# A nanobody against a Heimdallarchaeota Rieske domain-containing protein

The surface this nanobody covers is a patch of β-strands and neighbouring loops, where hydrophobic side chains lie among polar and acidic ones. It belongs to a Rieske domain-containing protein from unclassified Candidatus Heimdallarchaeota, and the sequence used may be just one domain of that protein. All structures and binding outcomes here are computed predictions, and none comes from an experiment.

Target sequence: MGFIPVIHMTELVKVGNISDFKENELTSFNVEGIELMGTIIDGQYHVTSRICSHKYFDLTKGHYADGFVTCTLHTSIFNIESGDALNPPATENIEIYQTVIENDFVYINIA

Starting nanobody (VHH): EVQLVESGGGLVQAGGSLRLSCVASGITIGKAPLAWYRQPPGNERDWVATIIRDFIIYADSVKGRFTVSRDNAKNTLYLQMNSLEPEDTATYYCWDLKRKIWGQGTLVTVSS

Folding the sequences together gives this model.
Amino acid sequence: MGFIPVIHMTELVKVGNISDFKENELTSFNVEGIELMGTIIDGQYHVTSRICSHKYFDLTKGHYADGFVTCTLHTSIFNIESGDALNPPATENIEIYQTVIENDFVYINIA
Amino acid sequence: EVQLVESGGGLVQAGGSLRLSCVASGITIGKAPLAWYRQPPGNERDWVATIIRDFIIYADSVKGRFTVSRDNAKNTLYLQMNSLEPEDTATYYCWDLKRKIWGQGTLVTVSS
Repeated sequence: MGFIPVIHMTELVKVGNISDFKENELTSFNVEGIELMGTIIDGQYHVTSRICSHKYFDLTKGHYADGFVTCTLHTSIFNIESGDALNPPATENIEIYQTVIENDFVYINIA
Repeated sequence: EVQLVESGGGLVQAGGSLRLSCVASGITIGKAPLAWYRQPPGNERDWVATIIRDFIIYADSVKGRFTVSRDNAKNTLYLQMNSLEPEDTATYYCWDLKRKIWGQGTLVTVSS
């Protein structure tokens, strides 16, 4: 049994089972009124907002490859790992969430 | 060490064509998410086009005139520029989206 770091968990929210997440594919989640998406990149679970920061658009309906998602409404690209908006018209990052895996479920820290 | 080196810039008359090259070393260009940017004299750097695998997106100002392609055998990204206008005058840069690495730039001057 390895060491498991303890993070104060009053703000952890269950997103879904690890089996809901896929490599090279975005999965939609709706969790406590938060519109989220998730994927696996290099064996790590990532969860972000799925709403384009420029205008309302569900990014899971855009083009996704190699950790980059494109809002096909106005062609802005976001880095899933950092949340960075990479080209206009979006100028604000999308929100990313720290993930915690416990008992085959993915949780996010919303605090 | 990862490097991107642009070439192919020069002076061209309005209506002409030019092909820019971005030669990569230290990465495999066919897998890298890459972009072209340009900086007109005295202005901010503008996005031109992005390629992620086979998905290519162009800025509205160049759509239909510029074409991005890759040559994996030469580890090279290309920007074919047709129907050039004086407003296309800029230093053109290749950009690695993931590694956040710029090339040195190549100057394109379009005369009227």

Residues are numbered sequentially along each chain, not by an antibody scheme. At the start, the binder's CDR2 lies across the target's His63, Ala65, Asp66, Phe68, Thr70, Thr75 and Ile77. CDR1 and CDR3 also meet Phe68, while CDR3 and the framework reach the target loop carrying Leu86 and Asn87. Each trial makes one mutation in the running best, which is initially the starting design.

## Trial 1: Leu97Tyr

Leu97Tyr, in CDR3, reduces predicted binding. The leucine rests against the target's Phe68 and Leu86, whereas the tyrosine variant cannot be placed on the target with confidence. A rigid ring with a polar tip may fit this hydrophobic spot poorly. Leu97 stays.

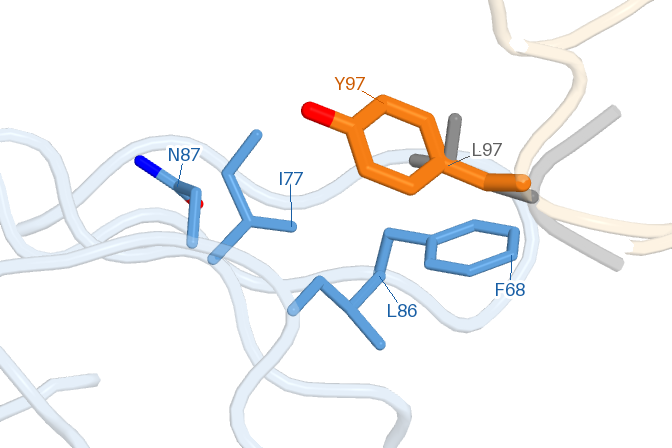
Leu97Tyr near the target's Phe68, Ile77, Leu86 and Asn87, with the old side chain gray, the new one orange and target residues blue. These views use one predicted model apiece and draw its polar contacts as dashes; the text counts only contacts that most of the models share.

## Trial 2: Ile52Lys

With Ile52Lys in CDR2, computed binding goes down. The isoleucine sits on a nonpolar patch formed by the target's Ala65, Phe68 and Ile77, and the lysine variant has no dependable pose. Burying a charge there would cost it its water, a likely reason for the drop. Ile52 is retained.

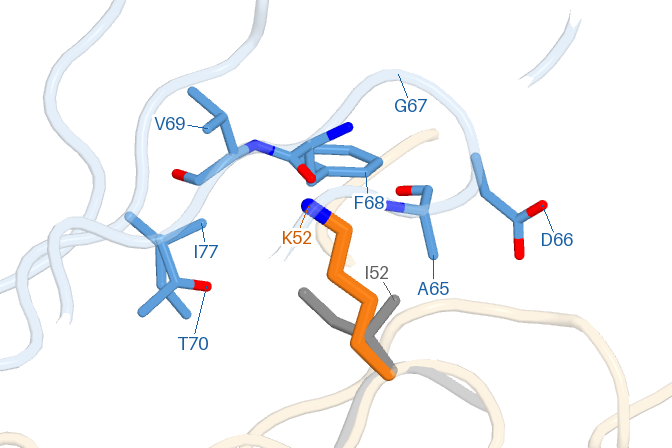
Ile52Lys, with the variant laid onto the earlier design's pose, near the target's Ala65, Phe68 and Ile77.

## Trial 3: Ile57Gln

The CDR2 mutation Ile57Gln scores below the running best. Isoleucine lies against the target's Thr70, Thr75 and Ile77, but with glutamine the modelled complex becomes uncertain. Threonines offer methyl groups as well as hydroxyls, so this surface may suit a branched hydrocarbon better than a flexible amide. The mutation is dropped.

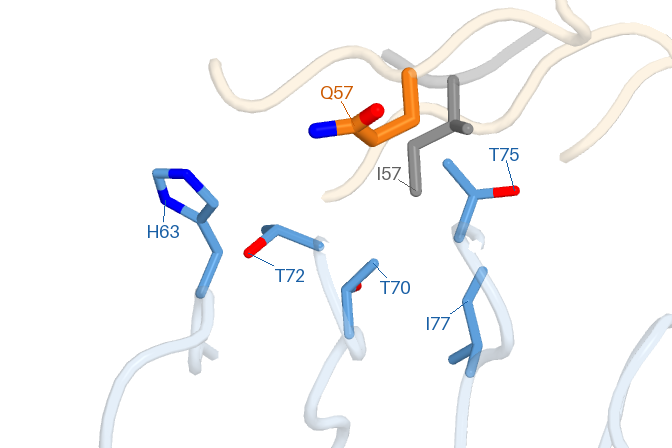
Ile57Gln beside the target's Thr70, Thr75 and Ile77.

## Trial 4: Ile56Pro

Ile56Pro, also in CDR2, is predicted to be harmful. Ile56 has no stable contact with the target, so lost packing does not explain why the variant lacks a reliable pose. Proline restricts the backbone and removes its amide hydrogen, which could disturb the neighbouring contact residues Phe55 and Ile57. Ile56 remains.

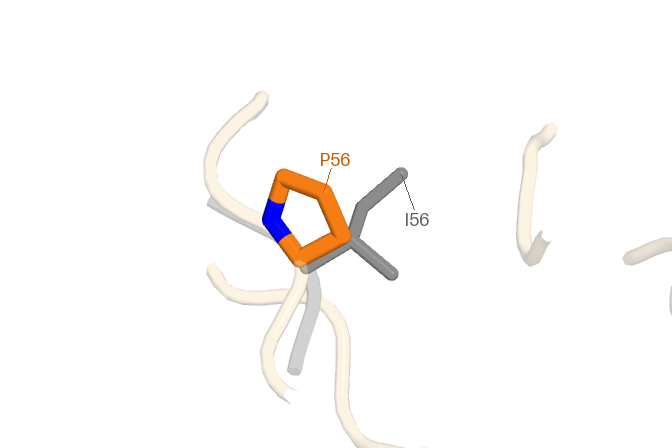
Ile56Pro, with no target residue close enough to be drawn.

## Trial 5: Phe55Thr

Predicted affinity falls with Phe55Thr in CDR2. The phenylalanine ring leans on the target's His63 and Thr70, while the threonine variant yields no trustworthy arrangement of the two chains. A short, polar side chain probably cannot cover the same surface. Phe55 stays.

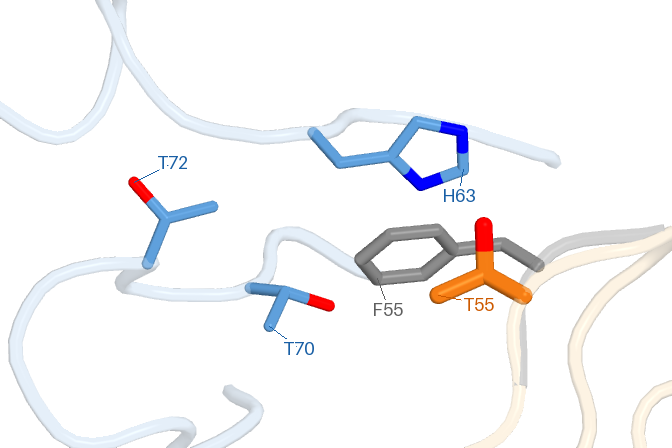
Phe55Thr near the target's His63, Thr70 and Thr72.

## Trial 6: Arg53Lys

Arg53Lys, in CDR2, lowers computed binding. Arginine touches the target's Ala65 and Asp66 and forms a salt bridge with the aspartate. Lysine preserves the charge, yet the variant's position on the target is uncertain. This suggests that arginine's longer reach, or its flat group of hydrogen-bond donors, matters too. The starting design is still the running best.

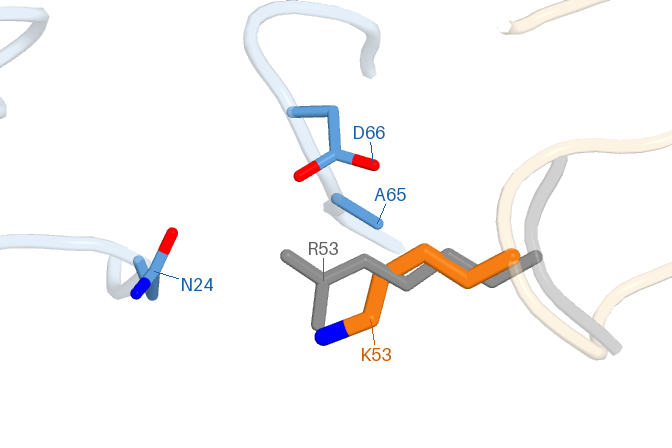
Arg53Lys near the target's Asn24, Ala65 and Asp66.

## Trial 7: Leu97Met

Leu97Met, in CDR3, improves predicted binding. Leucine contacts the target's Phe68 and Leu86, while methionine keeps only Phe68, and the binder's Ile57 also loses touch with the target's Thr70. The contacts therefore do not explain the gain. A flexible, sulfur-containing chain may settle against the Phe68 ring more comfortably than branched leucine or bulky tyrosine. Met97 is carried forward.

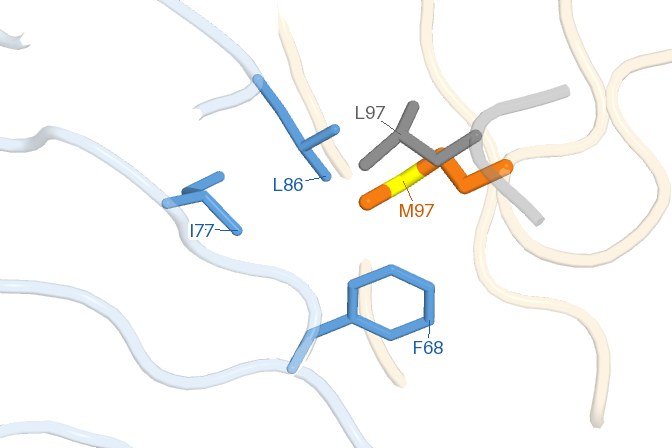
Leu97Met beside the target's Phe68, Ile77 and Leu86.

## Trial 8: Lys100Tyr

Predicted affinity rises with Lys100Tyr in CDR3. The lysine's salt bridge to the target's Asp84 gives way to hydrogen bonds from tyrosine to Asn79, Ser82 and Asp84. Elsewhere, the binder's framework residue Trp47 gains contact with the target's Thr75.

A hydroxyl can both donate and accept hydrogen bonds, and on a rigid ring it plausibly serves this polar cluster better than a mobile, exposed charge. Tyr100 joins Met97 in the running best.

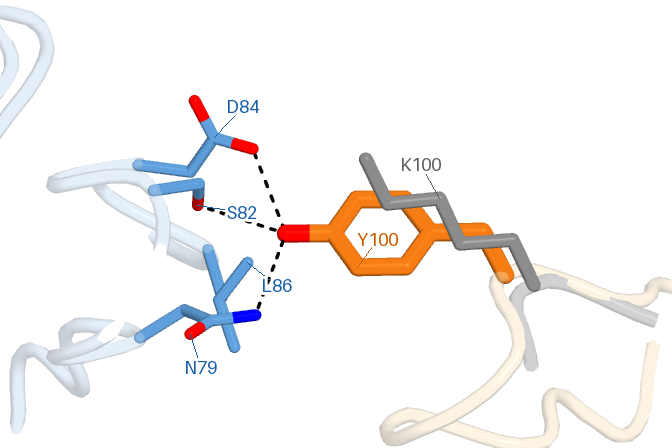
Lys100Tyr with the target's Asn79, Ser82, Asp84 and Leu86.

## Trial 9: Tyr100Leu

Tyr100Leu scores below the running best. The hydrogen bonds to the target's Asn79, Ser82 and Asp84 disappear, and leucine finds no lasting contact in their place. A hydrocarbon side chain seems to have little to offer these polar groups. Tyr100 is kept.

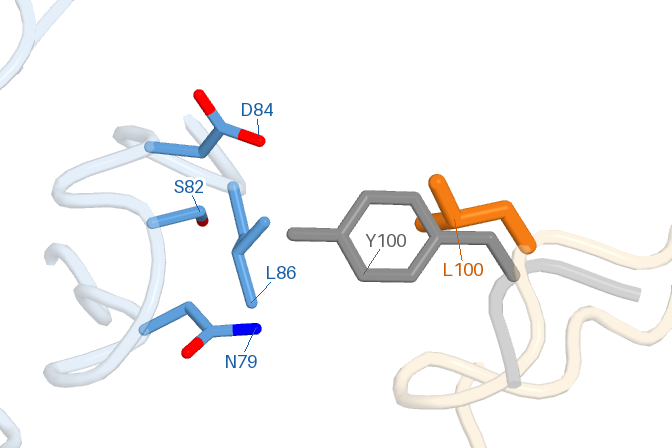
Tyr100Leu near the target's Asn79, Ser82, Asp84 and Leu86.

## Trial 10: Phe55Gln

With Phe55Gln, computed binding goes down sharply. Glutamine still reaches the target's His63 but loses Thr70. The binder's Ile52 and Ile57 pick up the target's Ile77, and its Trp47 trades Thr75 for Pro88. These new contacts apparently do not make up for the missing ring, whose broad nonpolar face an amide cannot imitate. The mutation is discarded.

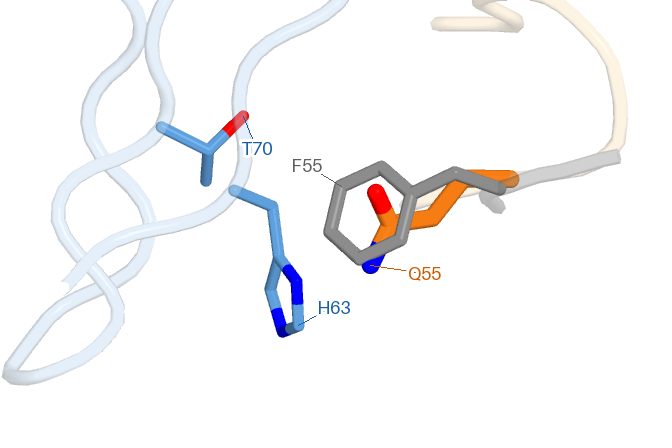
Phe55Gln beside the target's His63 and Thr70.

## Trial 11: Phe55Leu

Phe55Leu reduces predicted binding. Like phenylalanine, leucine touches both His63 and Thr70 of the target, but its neighbours shift: the binder's Ile52 loses Ala65, and Arg53 no longer packs against Asp66. Again Ile52 and Ile57 gain Ile77, and Trp47 swaps Thr75 for Pro88.

The drop is smaller than with glutamine, so hydrophobicity probably helps, though all the replacements tried here point to a preference for the aromatic ring. Phe55 stays.

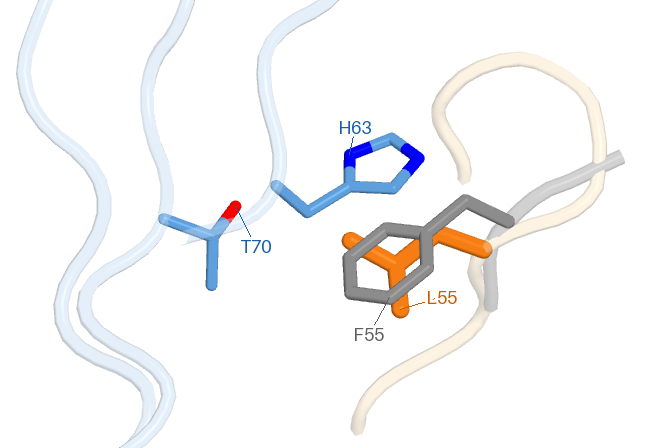
Phe55Leu beside the target's His63 and Thr70.

## Trial 12: Tyr100Phe

Predicted affinity falls steeply with Tyr100Phe. The hydrogen bonds to the target's Asn79, Ser82 and Asp84 are gone, and the ring holds no consistent contact. The binder's Ile57 gains the target's Ile77, while Trp47 loses Thr75.

Only the hydroxyl differs between these side chains, which strongly suggests that it is the source of tyrosine's advantage. The contacts do not show why phenylalanine fares worse than leucine. Tyr100 remains.

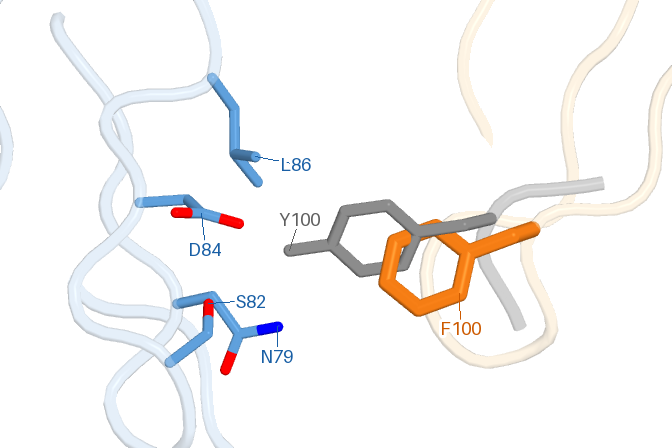
Tyr100Phe near the target's Asn79, Ser82, Asp84 and Leu86.

## Trial 13: Ile57Val

Ile57Val leaves predicted binding about unchanged. In the running best, the isoleucine rests on the target's Thr75, whereas the shorter valine only grazes Ile77. Set beside the glutamine result, this suggests that a branched, nonpolar residue matters more here than any particular contact. With no clear gain, Ile57 is retained.

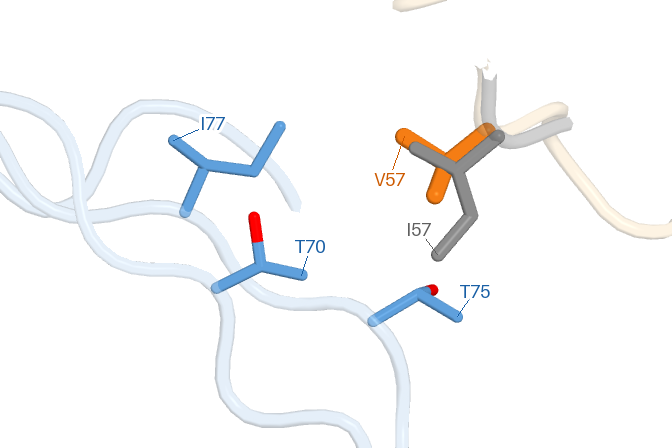
Ile57Val near the target's Thr70, Thr75 and Ile77.

## Trial 14: Lys98Tyr

Lys98Tyr, in CDR3, is predicted to be very harmful. Both side chains lie against the target's Phe68, and the binder's Ile57 gains Ile77, so packing does not account for the loss. The target's acidic Asp66 and Glu81 are nearby, and removing a positive charge may weaken the attraction to them. Lys98 stays.

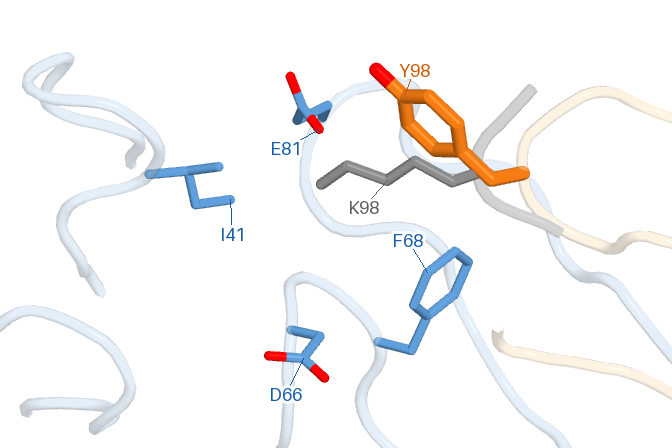
Lys98Tyr among the target's Ile41, Asp66, Phe68 and Glu81.

## Trial 15: Trp95Gly

Trp95Gly, in CDR3, scores far below the running best. Tryptophan packs against the target's Leu86, and glycine has no side chain to do so. The binder's Met97 also loses Phe68, Ile52 loses Ala65 and Trp47 loses Thr75, although Ile52 gains Ile77 and Ile57 gains Thr70 and Ile77.

Such widespread changes suggest that the large indole supports CDR3 as well as covering Leu86. The running best keeps Trp95.

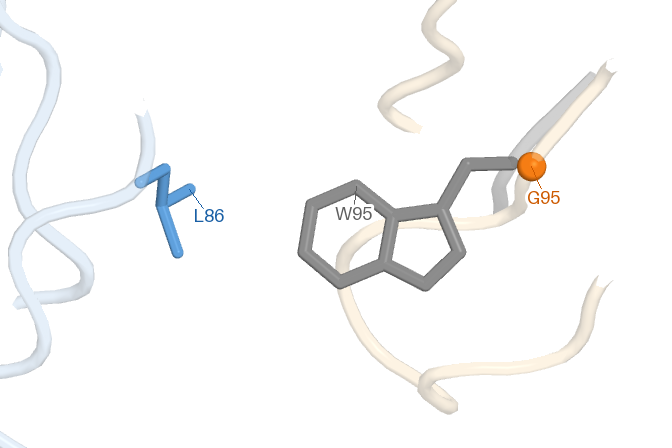
Trp95Gly near the target's Leu86.

## Trial 16: Thr50Phe

Computed binding goes up with Thr50Phe in CDR2. Threonine touches only the target's Ile77, while phenylalanine keeps that contact and extends to Leu86 and Asn87. The binder's Ile57 gains Ile77, and Trp47 loses Thr75. The larger ring probably fills space between the target's strand and loop, burying nonpolar surface that threonine cannot reach. Phe50 is carried forward.

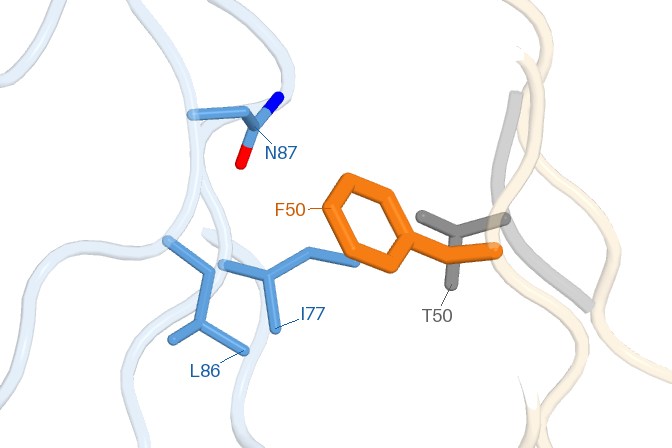
Thr50Phe with the target's Ile77, Leu86 and Asn87.

## The resulting design

The best design overall combines Thr50Phe, Leu97Met and Lys100Tyr. Its predicted binding is far better than that of the starting nanobody, and its interface is modelled with confidence. In this complex, the binder's Lys98 forms salt bridges with the target's Asp42 and Glu81, in keeping with a role for its charge.

Final sequence: EVQLVESGGGLVQAGGSLRLSCVASGITIGKAPLAWYRQPPGNERDWVAFIIRDFIIYADSVKGRFTVSRDNAKNTLYLQMNSLEPEDTATYYCWDMKRYIWGQGTLVTVSS

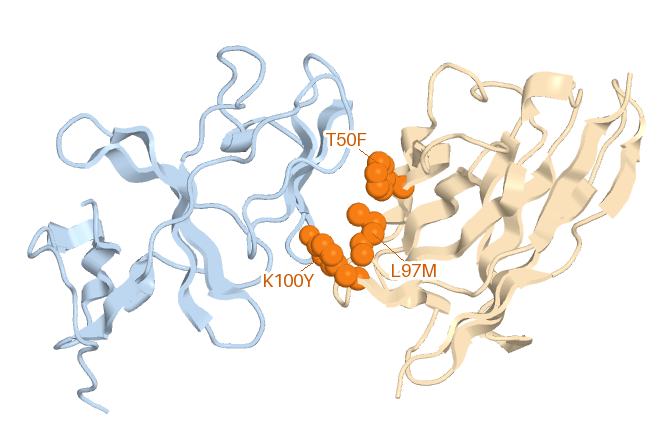
The whole final complex, with the target pale blue, the binder pale orange and the side chains changed by Thr50Phe, Leu97Met and Lys100Tyr as orange spheres.

## What this target wants from a binder

The predictions favor nonpolar side chains over the target's Phe68, Ile77 and Leu86. On the binder, that means an aromatic ring at position 50, isoleucine at 52, bulky tryptophan at 95 and flexible methionine at 97. Position 55 does best with phenylalanine against the target's His63 and Thr70, while 57 accepts isoleucine or valine. The binder's Pro33 and Trp47 also touch the target, but neither is varied in these trials.

Around this core, the predictions favor specific polar partners: the binder's Arg53 for the target's Asp66, Lys98 for Asp42 and Glu81, and Tyr100, with its hydroxyl, for Asn79, Ser82 and Asp84.

They disfavor a charge at binder position 52, polar residues at 55 or 57, proline at 56, glycine at 95, tyrosine at 97 or 98, and purely nonpolar side chains at 100. Even conservative swaps call for care, since Arg53Lys, Phe55Leu and Tyr100Phe all reduce predicted binding.